# Mutating a minibinder against a DUF3224 domain-containing protein

The starting design is an 85-residue minibinder that sits on a DUF3224 domain-containing protein from leotiomyceta, using a long helix and a short strand.

Target: MATHKTFKATASCMSWEEDRSLTNLPRLTPATVKMGLPDFKATLTTYYSMVYLPPKAEGEKAGNAQFTFSDYLEAEDFGGLSGSLITQGRGTFDASTYRVEGRFEIVPSAGTGTLGELFQSGGSGSFGSDEKDPTKVSYEFHTV

Starting binder: SNEGLTPEEKLLNAEKEVFADFMAKRLVGGLVSEVGIPEEDYKYLDAFVEFLKQELIEQAKGDKFSFTAEQVLKMFKEFVKEEGQ

Predicted structure:
Amino acid sequence: MATHKTFKATASCMSWEEDRSLTNLPRLTPATVKMGLPDFKATLTTYYSMVYLPPKAEGEKAGNAQFTFSDYLEAEDFGGLSGSLITQGRGTFDASTYRVEGRFEIVPSAGTGTLGELFQSGGSGSFGSDEKDPTKVSYEFHTV
Amino acid sequence: SNEGLTPEEKLLNAEKEVFADFMAKRLVGGLVSEVGIPEEDYKYLDAFVEFLKQELIEQAKGDKFSFTAEQVLKMFKEFVKEEGQ
């Protein structure tokens, strides 16, 4: 593909599974979150490795986190395309604002269908808590 | 109550509170946007967030937990029914 394209959609949480039995800080917890992206007729399953951090200073809220993840995206209408993608990235959760944000690479050669063909050489993306509805997450996907 | 807790236990409880609050809001947001509920029931959403937050705190007491949109919908329907009695 010689043409750079950007695709945007919002995601809403559909399920959340997390092992919070670990009690010591900093904690490493695995989590699995499934989200819907209606504009793409897609589901996004994220496999997290969460690291919860102690407050750095007096008055800082507990619950700040850094994380790494892999995504499995499956779509029926990603800009008119269908198939799946795999992504890998990292991000943060800010406990004082409840905002998440992160960046990822789209893994080359790991997709399927016409969607996988579009991202055959990889790509990149980002996400952040939506400005209009903070219970949603805004995603951007970029071709190489 | 935090009486008699170590500083580490107090920190863990504060973290669980933030987690439960964040998760409850995200799961209820997903209930509205992905599943849908009757508009007449929107008035129960704030109270349901608090209810779900407490359920998450209970489940986070050392056990793995998992909530799906279907389970959240079921819990919401029961919550609304009880509030209507």

On the binder's first helix, Glu15 forms salt bridges with target Arg20 and Arg27, Phe22 meets the target's aromatic Trp16, Phe93 and Tyr98, and Glu34 reaches target Met14. Alongside, binder Phe65, Phe67 and Ala69 make backbone hydrogen bonds with Glu18, Trp16 and Met14 of a target strand.

All structures and outcomes here are computed predictions, not experimental measurements. Each step mutates the best design so far, the incumbent, and is compared with it.

## Step 1: F22W/M23L

F22W/M23L, midway along the first helix, leaves predicted affinity about level and is not kept. Trp22 meets target Trp16, Phe93 and Tyr98 as phenylalanine does, and Leu23 takes over methionine's contact with Trp16. Both swaps preserve the hydrophobic character of this patch, which may be why little changes.

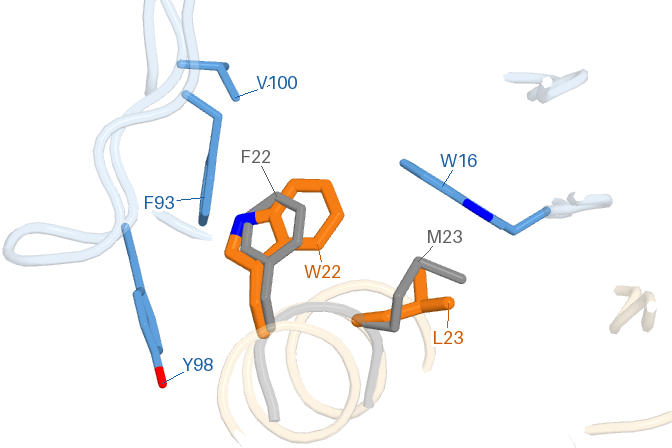
F22W/M23L near target Trp16, Phe93 and Tyr98, with old side chains gray, new ones orange and target residues blue. Here and below, any dashes link polar atoms that lie close in one sampled model; a bond that most other predictions lack is treated as absent in the text.

## Step 2: E34L

E34L, at the far end of that helix, is predicted to improve binding and gives a new incumbent. Leucine retains glutamate's contacts with target Ser12, Met14 and Gly36 and adds Pro38. This largely nonpolar surface probably suits a hydrocarbon better than a charge, even though binder Ser33 loses its hydrogen bond to target Ser12.

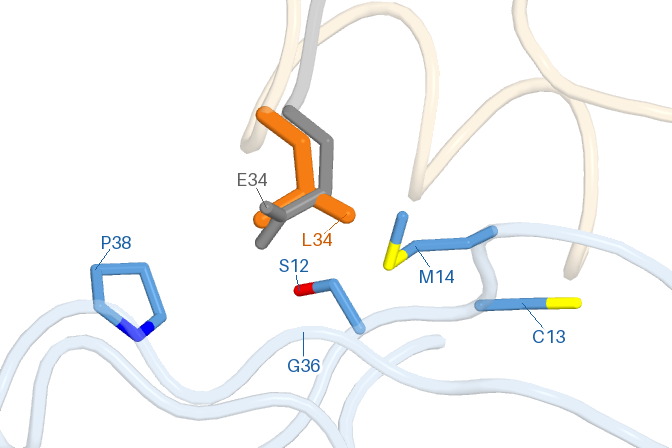
E34L with target Ser12, Met14, Gly36 and Pro38.

## Step 3: E15P

With E15P, predicted affinity falls sharply, so the incumbent stands. Proline still touches target Ala62 and picks up Leu25, but the salt bridge to Arg27 is gone. Binder Asp63 also stops resting against target Ser21. Besides removing the charge, proline lacks a backbone NH and likely disturbs the first helix.

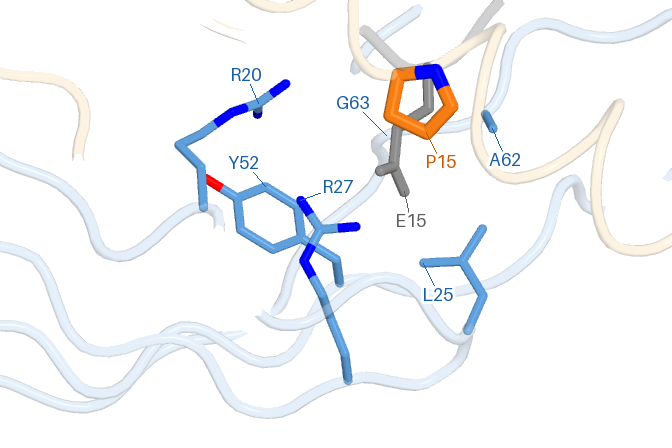
E15P near target Arg20, Leu25, Arg27 and Ala62.

## Step 4: D63G/F67M

The D63G/F67M variant is predicted to bind better, and both mutations carry forward. In the binder's loop, position 63 keeps its backbone hydrogen bonds to target Arg20 and Ser21 while shedding aspartate's additional contact with Ser21. In the strand, Met67 preserves the backbone pairing with target Trp16.

Binder Val18, Lys64 and Phe65 each lose some packing, so the contacts do not explain the gain. Glycine may ease the loop's geometry, but neither mutation is tested alone.

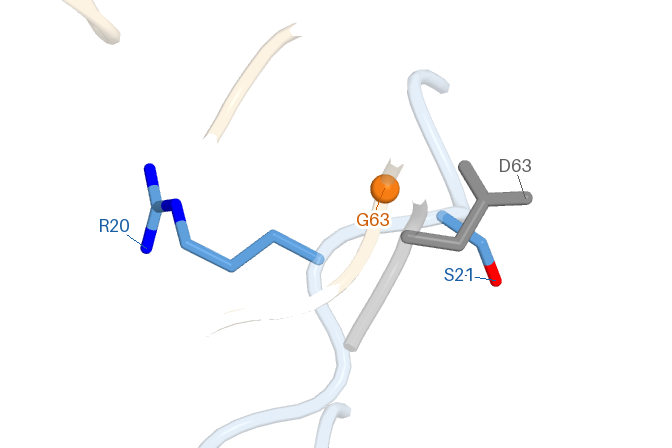
D63G beside target Arg20 and Ser21.

## Step 5: M23L/F65V

Predicted affinity rises with M23L/F65V, which becomes the incumbent. Leu23 lies against target Trp16 as methionine does. In the strand, Val65 stays backbone-paired with target Glu18 but leans on Arg20, whereas phenylalanine leans on Trp16.

Binder Leu27 now reaches target Cys13, and binder Ser66 hydrogen-bonds to target Glu17. Valine's preference for strands may help, though the credit belongs to the pair.

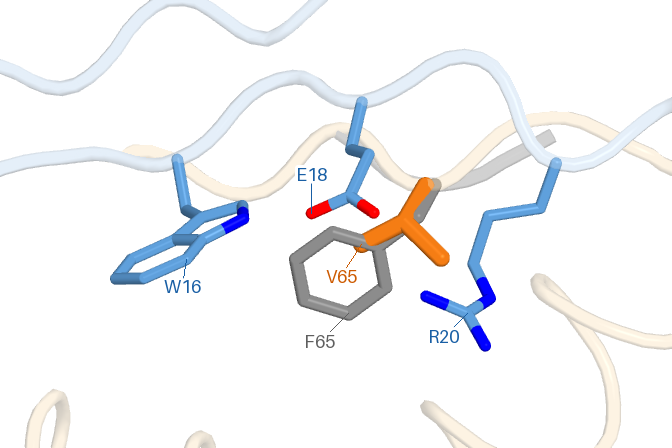
F65V with target Trp16, Glu18 and Arg20.

## Step 6: L11F/D21N

L11F/D21N, both in the first helix, is expected to make little difference, and the incumbent stays. Phe11 adds target Pro54 and Lys61 to leucine's Leu25, Pro55 and Ala62. Asn21 hydrogen-bonds to target Tyr98 just as aspartate does, suggesting that this bond needs no charge. Contacts lost by binder Val18 and Val65 may offset the ring's wider reach.

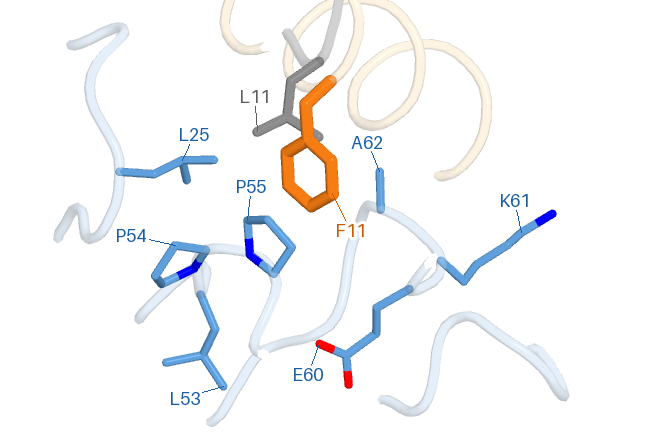
L11F among target Leu25, Pro54, Pro55, Lys61 and Ala62.

## Step 7: F22L/L34Q

F22L/L34Q is predicted to impair binding and is dropped. Leu22 still meets target Phe93 and Tyr98 but no longer reaches Trp16. Gln34 gains a hydrogen bond to the backbone of target Gly36 while losing Met14. Both helix positions give up nonpolar contact, a plausible cause, although their shares cannot be separated.

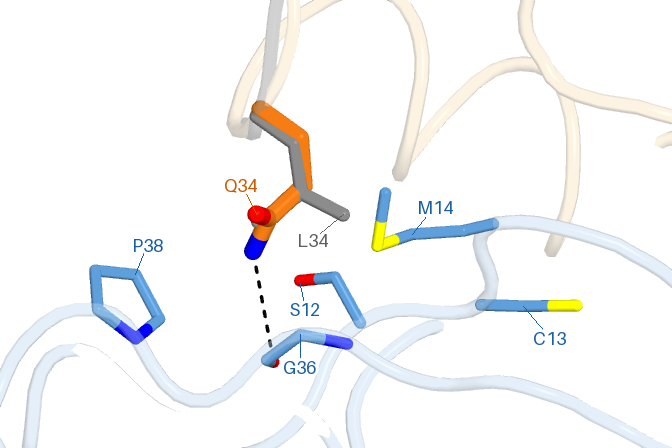
L34Q near target Ser12, Met14, Gly36 and Pro38.

## Step 8: F22W/R26Q

Predicted affinity hardly moves with F22W/R26Q, so neither mutation is adopted. Trp22 again covers the same target aromatics as phenylalanine. A helical turn away, Gln26 stays against target Thr135 but lacks arginine's hydrogen bond to its backbone. That bond appears dispensable, at least alongside Trp22.

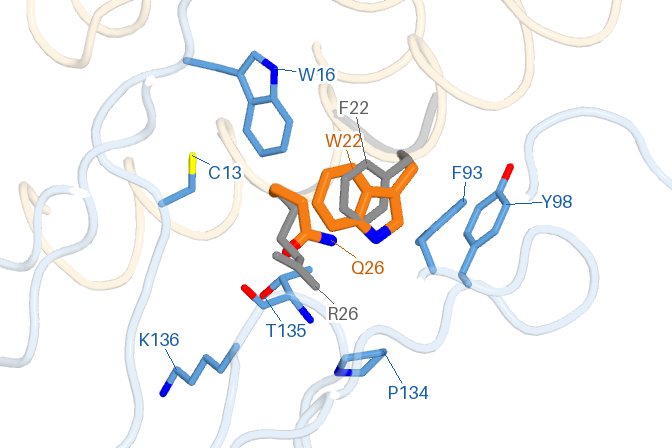
F22W/R26Q with target Trp16, Phe93, Tyr98 and Thr135.

## Step 9: N2E/E8N

N2E/E8N is expected neither to help nor to hurt, leaving the incumbent in place. Binder position 2, in a loop, has no lasting contact with either side chain. Early in the helix, Asn8 only grazes target Thr23, while Glu8 has no regular partner. Both positions seem too peripheral to matter much.

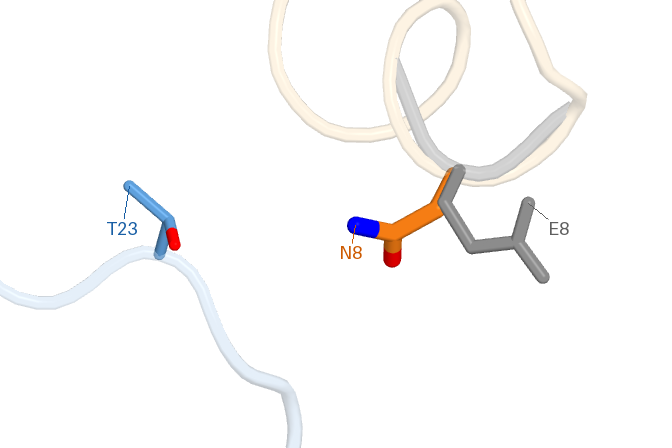
E8N near target Thr23.

## Step 10: L23K/L34H

The L23K/L34H variant is predicted to bind worse and is set aside. Both helix residues retain the leucines' partners. Lys23 even adds a salt bridge to target Glu18, and His34 a hydrogen bond to the backbone of target Ser12.

Polar groups must shed water to sit against nonpolar surfaces such as target Trp16 and Met14, and the new bonds may not repay that cost. Binder Val18, Phe19 and Val65 also lose contacts.

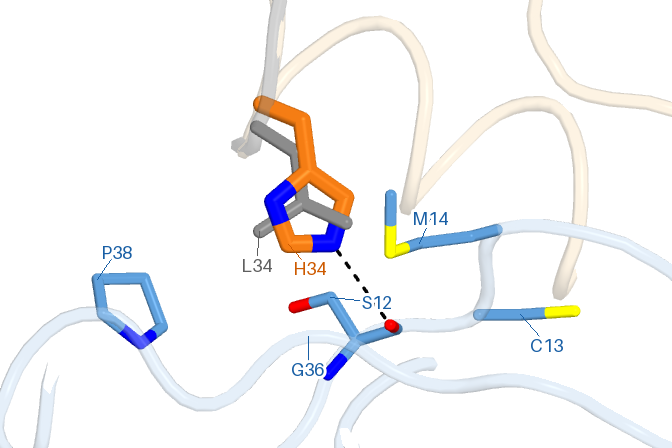
L34H beside target Ser12, Met14, Gly36 and Pro38.

## Step 11: A14L/V65F

A14L/V65F is expected to hurt binding, so the incumbent holds. Helix position 14 only brushes target Ala62 with either residue. Phe65 keeps valine's contacts and also lies against target Glu18, but binder Phe19 shifts from target Glu18 to Phe93, and binder Val18 loses target Phe93 and Ala95.

The ring may be nudging the helix. That fits step 5, though neither step isolates position 65.

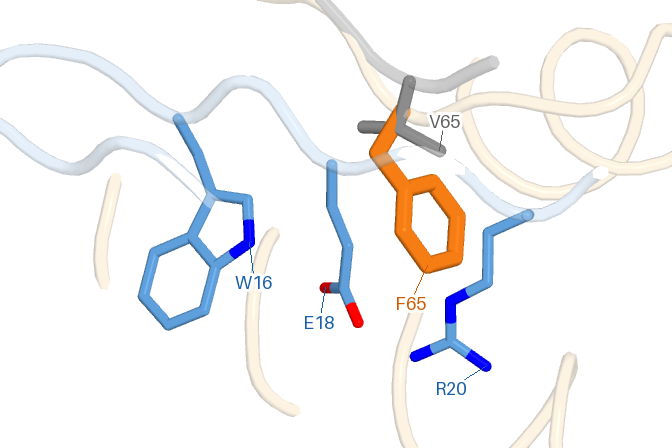
V65F with target Trp16, Glu18 and Arg20.

## Step 12: V18M/S33Y

V18M/S33Y, both on the first helix, is predicted to bind about as well as the incumbent and is not retained. Met18 extends valine's contacts with target Phe93 and Ala95 to Gly63 and Tyr98. Where Ser33 skims the surface, Tyr33 hydrogen-bonds to target Asp133 and rests on Lys136. Binder Arg26 and Ser66 lose their hydrogen bonds to the target, perhaps cancelling these gains.

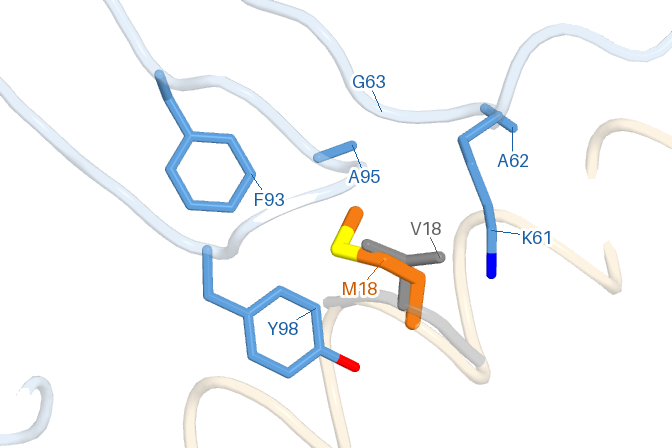
V18M among target Gly63, Phe93, Ala95 and Tyr98.

## Step 13: S33E/M67I

S33E/M67I brings no clear change in predicted affinity, and the incumbent remains. Glu33 gains a salt bridge with target Lys136 but sits near the negative Asp133, so attraction and repulsion may balance. In the strand, Ile67 preserves the backbone bond to target Trp16, as methionine and phenylalanine both do.

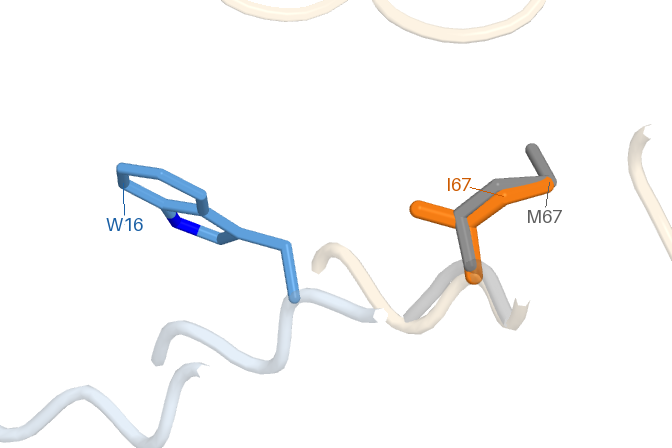
M67I beside target Trp16.

## Step 14: L12Y/T68L

With L12Y/T68L, predicted binding is essentially unchanged, so the pair is left out. On the helix, Tyr12 keeps leucine's contact with target Thr23 and adds Arg27. On the strand, position 68 trades target Ser15 for Glu17. These partners are all polar and may offer little reward for extra bulk.

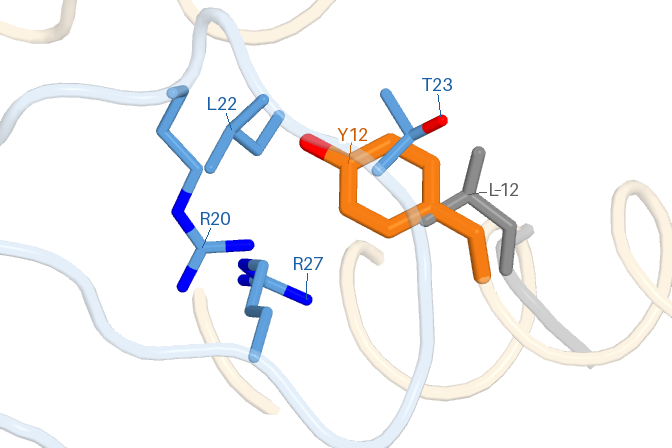
L12Y near target Thr23 and Arg27.

## Step 15: L23F/R26W

Predicted affinity falls with L23F/R26W, and the incumbent is kept. Phe23 stays on target Trp16. Trp26 loses arginine's hydrogen bond but spreads from target Thr135 over Cys13, Trp16, Met35 and Val137.

Meanwhile, binder Phe22 loses target Trp16, and binder Phe19 loses target Glu18. The new rings plausibly crowd out existing helix contacts.

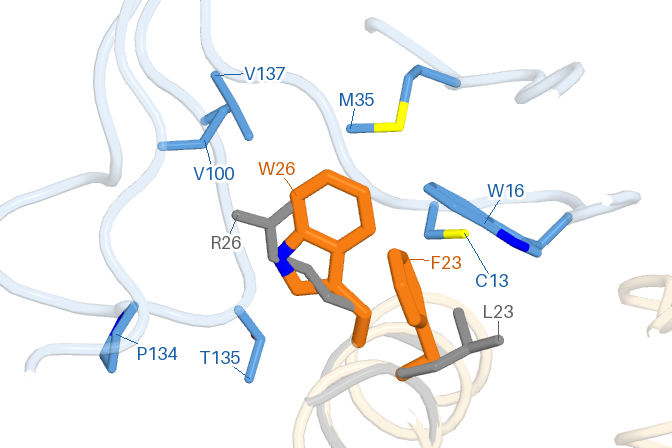
L23F/R26W with target Cys13, Trp16, Met35, Thr135 and Val137.

## Step 16: L23W/L27Y

L23W/L27Y is predicted to impair binding and is discarded. Trp23 reaches beyond target Trp16 to Cys13 and Val33. Tyr27 keeps target Cys13 and adds Trp16, including a hydrogen bond to its backbone.

As in step 15, binder Phe22 and Phe19 lose target Trp16 and Glu18, respectively. The repeat suggests that this stretch of helix has little room for added rings, though no single mutation can be blamed.

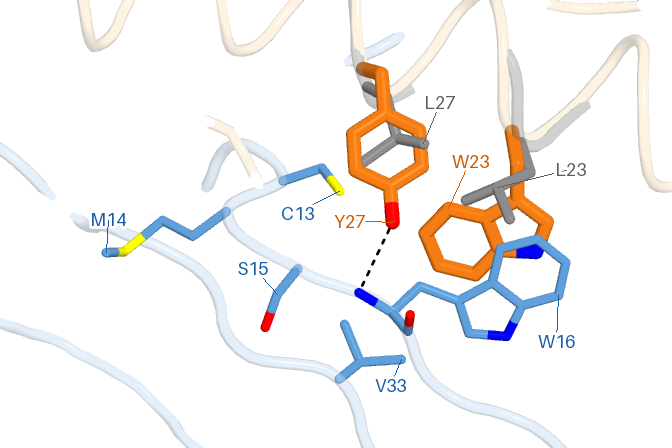
L23W/L27Y near target Cys13, Trp16 and Val33.

## The resulting design: M23L/E34L/D63G/F65V/F67M

The best design is the incumbent from step 5, which includes the mutations of steps 2 and 4. It is predicted to bind far better than the start, and its interface is modelled with confidence.

Final binder: SNEGLTPEEKLLNAEKEVFADFLAKRLVGGLVSLVGIPEEDYKYLDAFVEFLKQELIEQAKGGKVSMTAEQVLKMFKEFVKEEGQ

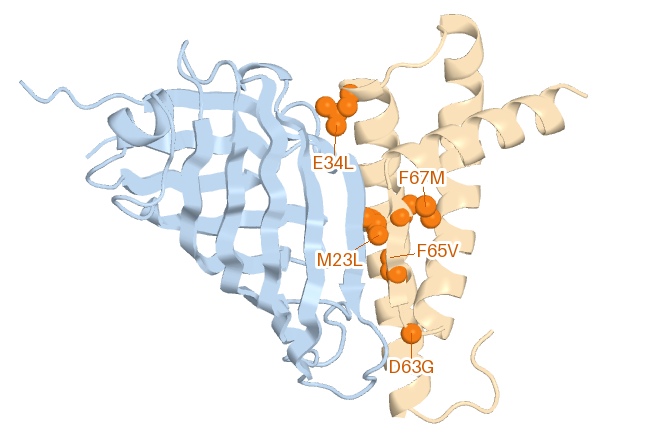
The whole final complex, with the target pale blue, the binder pale orange and side chains that differ from the start as orange spheres.

## What this target wants from a binder

On the binder's helix, the predictions favor leucine at 34 against target Met14 and Pro38, the only gain traced to a single mutation. They also favor keeping Glu15 opposite target Arg20 and Arg27. Paired mutations point to an aromatic residue at 22 for target Trp16, Phe93 and Tyr98, with a moderate-sized hydrophobic residue such as leucine at 23.

The binder's loop and strand hold on largely through backbone hydrogen bonds, along the target from Met14 to Ser21. The favored combination is Gly63, Val65 and Met67, with isoleucine apparently tolerated at 67.

The predictions argue most strongly against proline at binder position 15. They also disfavor polar replacements for Leu34, lysine at 23, and added rings at 23, 26 and 27, although most of that evidence comes from pairs. Extra contacts are not in themselves expected to help, especially when they displace the existing packing around target Trp16.